An arginine on one strand of the target, a bacterial cupin domain-containing protein, gives this binding site its most distinctive feature: a long side chain that offers both a positive charge and a hydrocarbon stem. Binding effects in this account, like the structures, are inferred by computation rather than observed.

The target sequence is: MTAGTSSSVFLDVASEVEIPEEGTLTRVLYRDDQIRVVVFAFDEGQELTDHTAAVPAIVQVISGRIRLDLDGDPVELEPGSWVRMEANLTHAVLALEPSVMLLTLLRSA

The starting design, a 76-residue minibinder, is: NEYYLPDEEVDRIIKAFRPVATDSGKIKKLVENYSSEELESVISSLDRRLKEDDGSDYYEAYMVIFIVLRQVLRAR

Predicted starting complex, target first:
């Protein structure tokens, strides 16, 4: 990385990944010492079962519809949604239809 | 005491997952012939790595693999 400052721009996040048949794809769109930005593409019915992450995270739905379980409290998310999860919160994801989800991990505290 | 693979063997297996970590179908294909005991060993190692090194360049990949392998094991 040169000593300059630059920007990263993604004009169409959904185009960075294709929704697979009967599967899930992930792609790291951006990373630095402070954040990681990951896009997930889920076919209908795909899930990320209960787990935790060691860092806070922001979840946004780009397309489709996802059920996000926040430690037993389910929320249905549509495009335009924004959720912040604290580190170590148990959560699960279920795609209610073919969906693209954006995950931003907040790595430095 | 749980049945598990030696650490060196588990490390080799986890490195083999890195190229496919972006695709749950490829992960499932890679482990289709693994025994439940082998899956448990890899899952346990990933769990430890995720807790010990949350800054790893492979953190997201290991998390996806961990989740997918637990799903495979539970489906059996």
């Amino acid at each position: 990385m040169t000593a300059g400052t630059s920007s990263s721009v993604f004009l169409d996040v959904a185009s960075e990944v294709e929704i697979p048949e009967e599967g899930t794809l992930t792609r790291v769109l951006y990373r630095d010492d402070q954040i990681r930005v990951v896009v997930f593409a889920f076919d209908e019915g795909q899930e990320l079962t209960d787990h935790t992450a060691a860092v806070p995270a922001i979840v946004q739905v780009i397309s489709g519809r996802i059920r996000l379980d926040l430690d037993g409290d389910p929320v249905e998310l549509e495009p335009g949604s924004w959720v912040r999860m604290e580190a170590n919160l148990t959560h699960a994801v279920l795609a209610l239809e073919p969906s693209v989800m954006l995950l931003t991990l907040l790595r430095s505290a | 005491n749980e049945y598990y693979l030696p650490d060196e063997e588990v490390d080799r297996i986890i490195k083999a997952f890195r190229p496919v970590a972006t695709d749950s179908g490829k992960i499932k294909k890679l482990v289709e012939n693994y025994s439940s005991e082998e899956l448990e060993s890899v899952i346990s190692s990933l769990d430890r790595r995720l807790k010990e090194d949350d800054g790893s360049d492979y953190y997201e990949a290991y998390m996806v693999i961990f989740i997918v392998l637990r799903q495979v094991l539970r489906a059996r």

That arginine, R36, forms salt bridges with binder residues D57 and E60. Along the binder's fourth helix, M63 rests on target H51 and A53, I67 rests on L48 and H51, and R70 and Q71 hydrogen-bond to the target's loop backbone at D50 and T49. Elsewhere, binder T22 and S24 pair backbone to backbone with target strand residues T26 and T24.

## Candidate 1

Relative to the starting design, the first parent sequence, T22→S, M63→E and R70→K greatly weaken the predicted association. No reliable bound arrangement emerges. Serine and lysine are conservative choices, so a plausible culprit is the glutamate, which puts a charge where methionine lay against target H51 and A53, although its effect is not isolated.

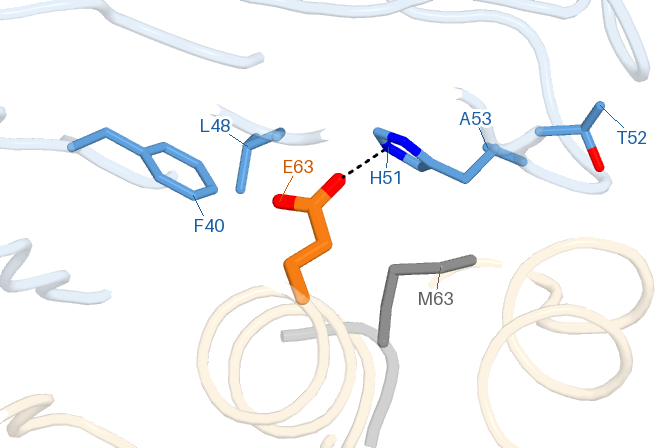
M63→E is shown with the old side chain in gray, the new one in orange, and target residues including H51 and A53 in blue. Only one of the repeated predictions is pictured each time, with dashes for its possible hydrogen bonds; only those that persist from model to model count as bonds in the text.

## Candidate 2

Applied to this binder, D57→T, E60→M and I67→K are predicted to be highly detrimental to binding. The complex cannot be modelled with confidence. Both acidic partners of target R36 disappear, and lysine brings a charge to the position that covered target L48 and H51. Either change could account for the loss.

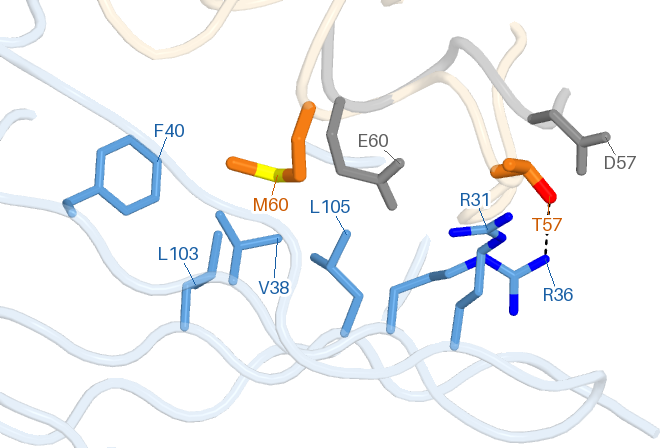
E60→M and D57→T appear with target R31, R36, V38 and L105.

## Candidate 3

With D54→P, the binder is expected to grip the target far better. The loop aspartate only grazed target A54, whereas proline settles against it. Its nonpolar ring suits an alanine methyl group and may also steady the loop. Farther away, binder Q71 gains a hydrogen bond to target T49, and binder R74 a salt bridge to D50. This candidate becomes the parent sequence.

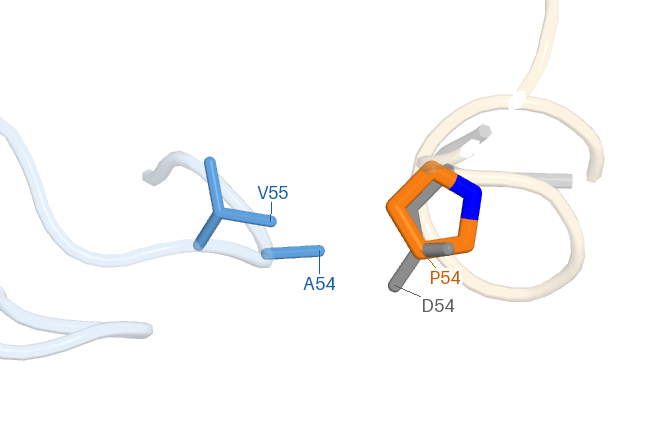
D54→P is drawn beside target A54 and V55.

## Candidate 4

Relative to the parent sequence, G25→N, V31→A and R74→M strengthen the computed association. In the second helix, asparagine brushes target E21, E22 and G23, where glycine made no lasting contact. Binder position 31 stays off the interface, and methionine gives up the salt bridge to target D50. These contacts do not explain the gain. All three replacements are carried forward.

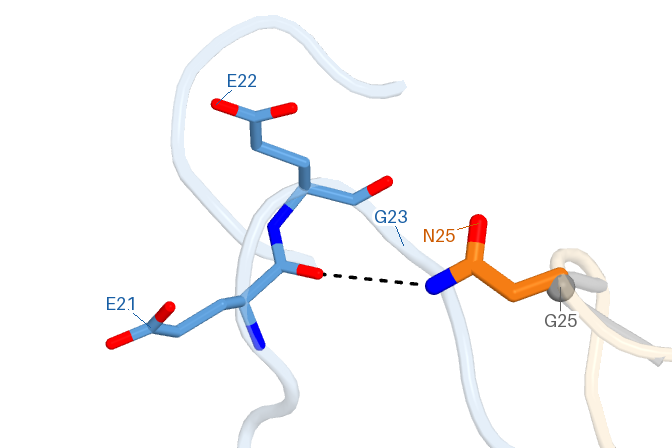
G25→N is shown near target E21, E22 and G23.

## Candidate 5

Applied together, N25→I, E60→P and R70→K are predicted to be detrimental to binding. Isoleucine lies against target G23, and lysine preserves the hydrogen bond to the D50 backbone. Proline touches target V28, R36 and V38 but lacks the glutamate's contact with L105 and its salt bridges to R31 and R36. Those losses may contribute in this combination, but no single replacement can be blamed.

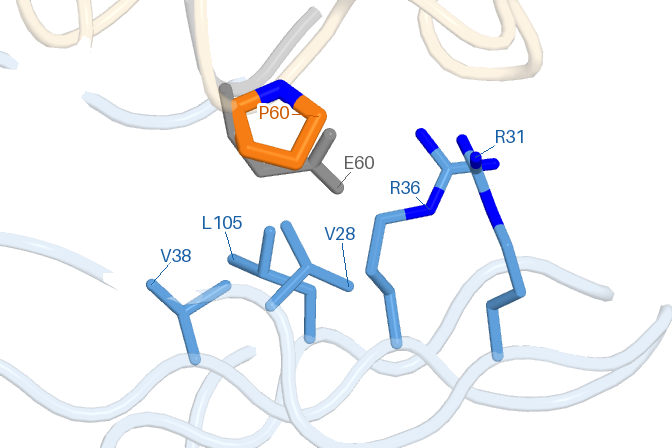
E60→P appears among target V28, R31, R36, V38 and L105.

## Candidate 6

With P54→A, the modelled grip is about the same. Alanine retains the backbone hydrogen bond to target R107 but no longer presses on target A54. The earlier benefit of proline may therefore owe more to removing aspartate than to adding a ring. The parent sequence keeps P54.

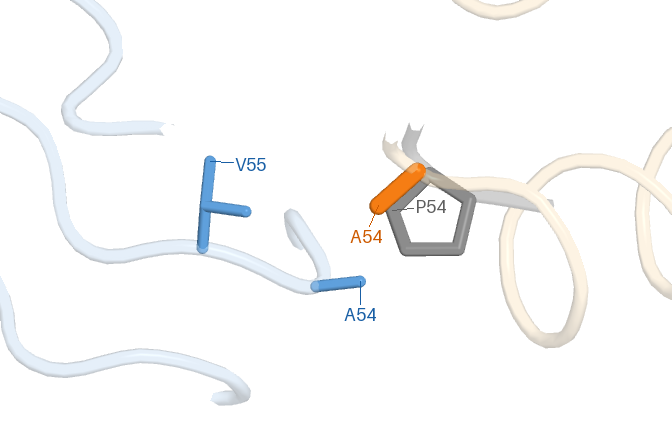
Binder P54→A is drawn beside target A54 and V55.

## Candidate 7

Relative to the parent sequence, D23→S leaves the predicted association essentially unaltered and is not retained. Aspartate rests on target L25, while the shorter serine only skims T24 and L25. A carboxylate is an indifferent partner for leucine, so this loop contact probably contributes little.

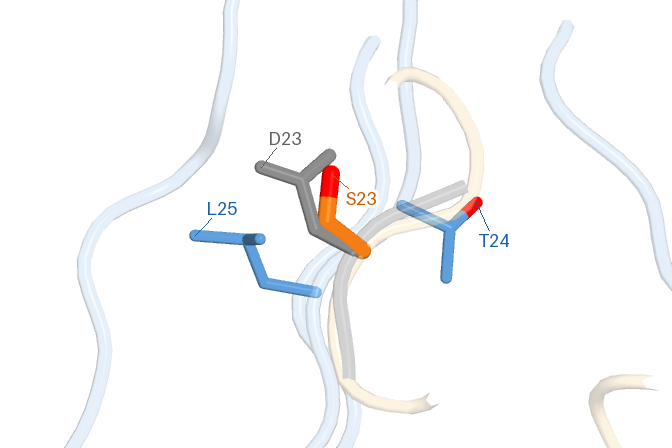
D23→S is shown with target T24 and L25.

## Candidate 8

Applied to this binder, N25→M is predicted to be neutral for binding. Methionine turns a glancing approach into closer contact with target E22 and G23. This acidic loop presumably offers a nonpolar side chain little reward, and N25 stays.

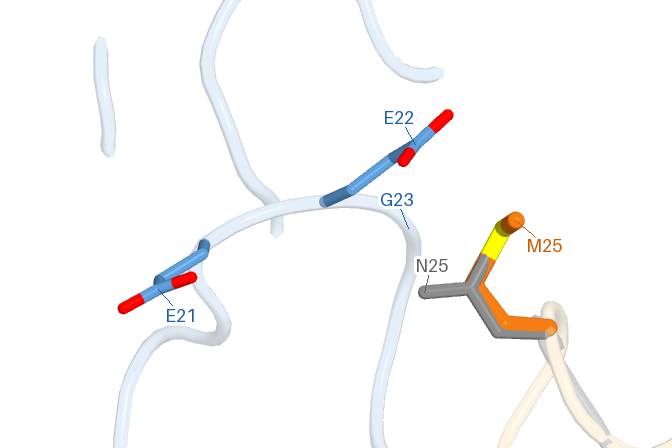
N25→M appears beside target E21, E22 and G23.

## Candidate 9

With D57→N, the binder is expected to hold the target about as well. The amide gives up the salt bridge that aspartate makes with target R31 in this parent sequence, while the loop's backbone hydrogen bond to R31 persists. The charge thus seems dispensable, although D57 is kept.

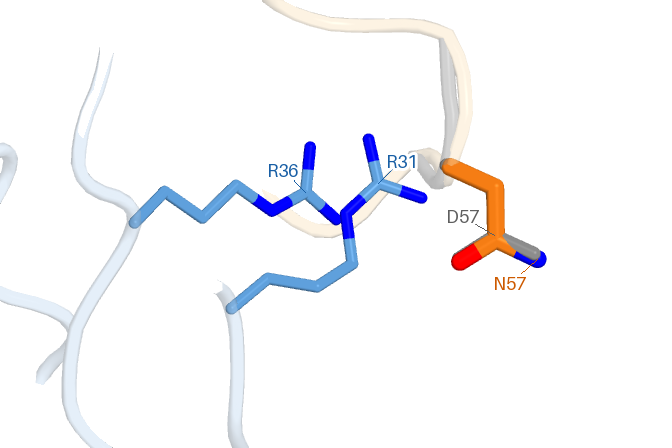
D57→N is drawn with target R31 and R36.

## Candidate 10

Relative to the parent sequence, N25→T, Y58→P and I67→K sharply weaken the computed association, leaving no dependable model of the complex. Binder N25 and Y58 had only marginal contacts, though proline could distort the loop preceding the fourth helix. I67→K now features in two severe losses, which suggests, without proving, that a charge is unwelcome against target L48 and H51.

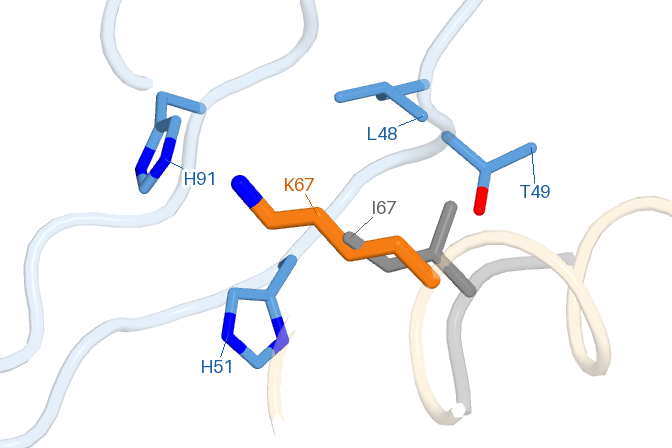
I67→K is shown with target L48, T49, H51 and H91.

## Candidate 11

Applied to this binder, V64→F is predicted to be beneficial for binding. From the fourth helix, valine scarcely reaches target T26 and F40, whereas phenylalanine lies against T24, T26 and L48. The larger ring appears to fill space over the threonines and leucine that valine leaves open. Binder T22 also gains packing against target T26. F64 enters the parent sequence.

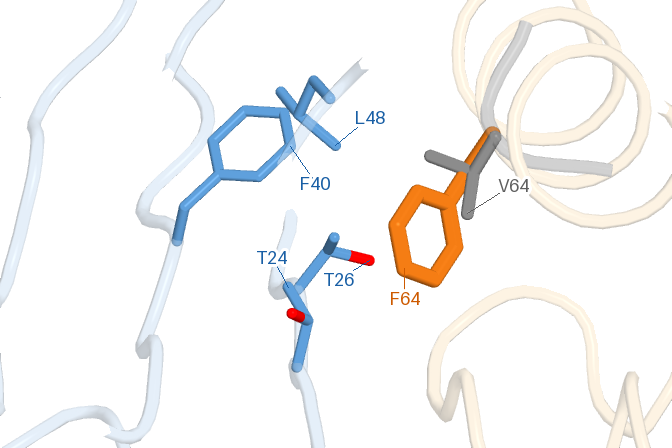
V64→F appears among target T24, T26, F40 and L48.

## Candidate 12

With N25→I, S56→N and E60→P, the predicted grip is about the same. Isoleucine trades the asparagine's hydrogen bond to the target E21 backbone for contact with G23, and position 56 keeps its backbone bond to R36. Proline again forfeits the salt bridges, while binder P54 gains contact with target V55. N25→I and E60→P also occur in candidate 5, so their effect may depend on the surrounding sequence. None of the three is retained.

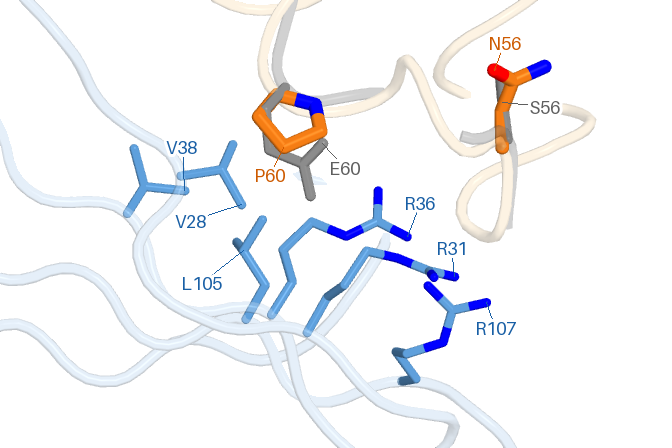
E60→P and S56→N are drawn with target residues including V28, R31, R36 and V38.

## Candidate 13

Relative to the parent sequence, G55→D does not appreciably alter the modelled association. The loop keeps its backbone hydrogen bond to target R36 and adds both a backbone bond and a salt bridge to R107. The cost of stripping water from the charges may offset their attraction. G55 remains.

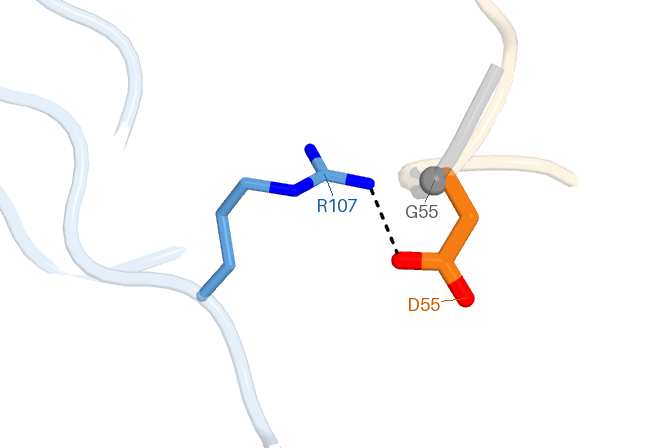
G55→D is shown beside target R107.

## Candidate 14

Applied alone, R70→K is predicted to be neutral for binding and is not adopted. Lysine here loses the hydrogen bond to the target D50 backbone, and binder M63 loses contact with H51. Neither interaction seems essential in this parent sequence, perhaps because a positive charge remains near D50.

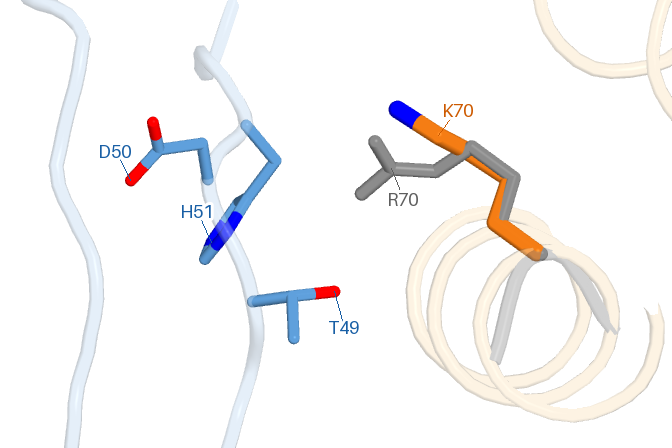
R70→K appears with target T49, D50 and H51.

## Candidate 15

With E60→P alone, the binder's computed grip is about the same. Proline stays against target V28, R36 and V38, without the contact with L105 or the salt bridges to R31 and R36. Covering this largely nonpolar surface may matter more than pairing charges, and a position early in a helix tolerates proline comparatively well. The parent sequence keeps E60.

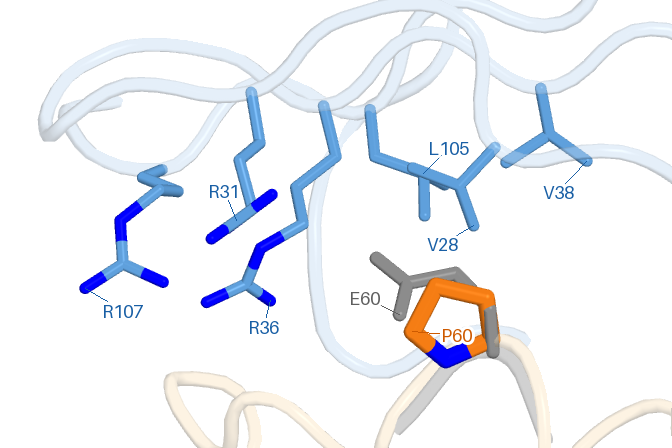
E60→P is drawn among target V28, R31, R36, V38, L105 and R107.

## Candidate 16

Relative to the parent sequence, S24→T, G55→V and R70→D weaken the predicted association. The new threonine preserves the serine's contacts with target T24, while the backbone bond at binder position 55 shifts from target R36 to R107. Aspartate loses the hold on target D50, and binder N25 loses its bond to E21. Repulsion between the new aspartate and D50 is a reasonable explanation, though it is not tested separately.

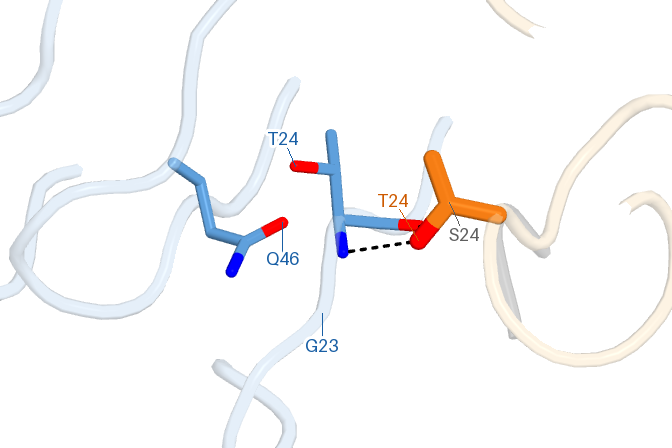
Binder S24→T is shown with target G23, T24 and Q46.

## Candidate 17

Applied to this binder, I67→F is predicted to be detrimental to binding. Phenylalanine still meets target L48 and H51, but binder M63 loses contact with H51 and A53, and binder F64 with L48. A new hydrogen bond from binder Q71 to the target E47 backbone does not compensate. The ring probably crowds its neighbours, suggesting that size matters here as well as hydrophobicity.

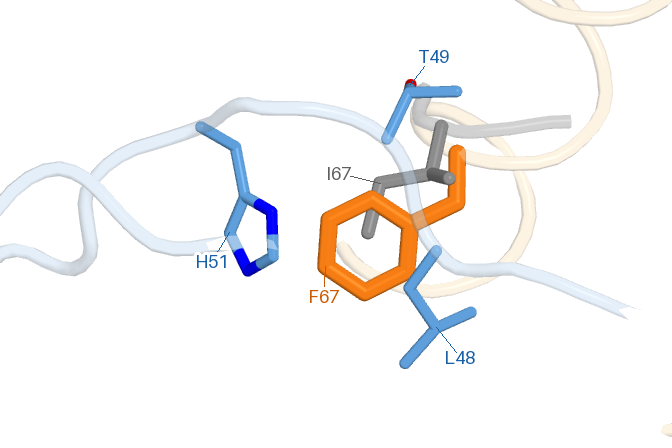
I67→F appears beside target L48, T49 and H51.

## Candidate 18

With T22→F, S56→L and R70→I, the binder is expected to grip the target worse. Positions 22 and 56 keep their backbone bonds, but phenylalanine lacks the threonine's close fit against target T26. Isoleucine cannot donate the arginine's hydrogen bond to D50 and merely grazes T49. Binder N25 and Q71 each lose a hydrogen bond, to target E21 and T49 respectively, and M63 parts from H51. The losses are too dispersed to assign to one replacement.

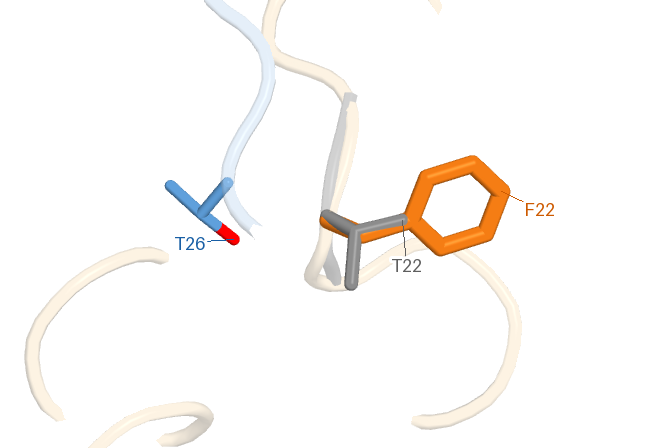
T22→F is drawn beside target T26.

## What the predictions favor

The best design overall is candidate 11, which carries G25→N, V31→A, D54→P, V64→F and R74→M. It is predicted to bind far better than the starting design, through a confidently modelled interface.

Its sequence is: NEYYLPDEEVDRIIKAFRPVATDSNKIKKLAENYSSEELESVISSLDRRLKEDPGSDYYEAYMFIFIVLRQVLMAR

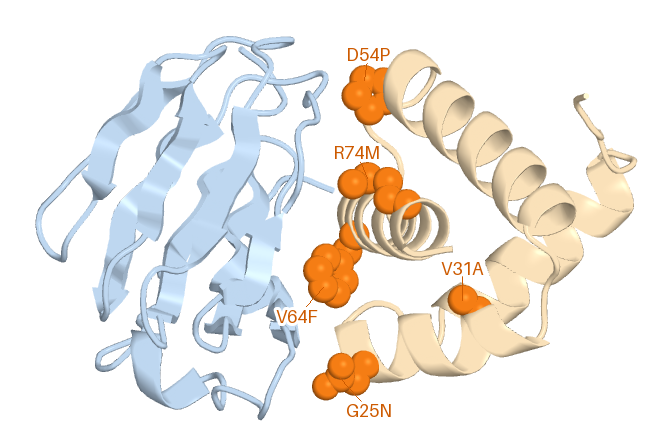
The whole final complex is shown with the target in pale blue, the binder in pale orange, and side chains that differ from the start as orange spheres.

The predictions favor a nonpolar face on the binder's fourth helix: M63 against target H51 and A53, an aromatic ring at 64 over T24, T26 and L48, and an isoleucine-sized side chain at 67. Phenylalanine at 67 is disfavored, and every candidate with a charge at 63 or 67 fares very poorly, although each carries other replacements. At binder position 54, proline or alanine is preferred to aspartate. Position 60 covers target V28, R36 and V38, with glutamate or, in the sequence containing F64, proline.

Around this core, the models hold the target through the binder's backbone at 22, 24 and 54 to 57, and through the side chains of Y59, R70 and Q71. Arginine or lysine suits position 70, whereas aspartate and isoleucine there occur only in combinations with weaker predicted binding and are best avoided. Single replacements at 23, 25, 55 and 57 make little difference, so the predictions favor well-fitted nonpolar side chains over additional salt bridges.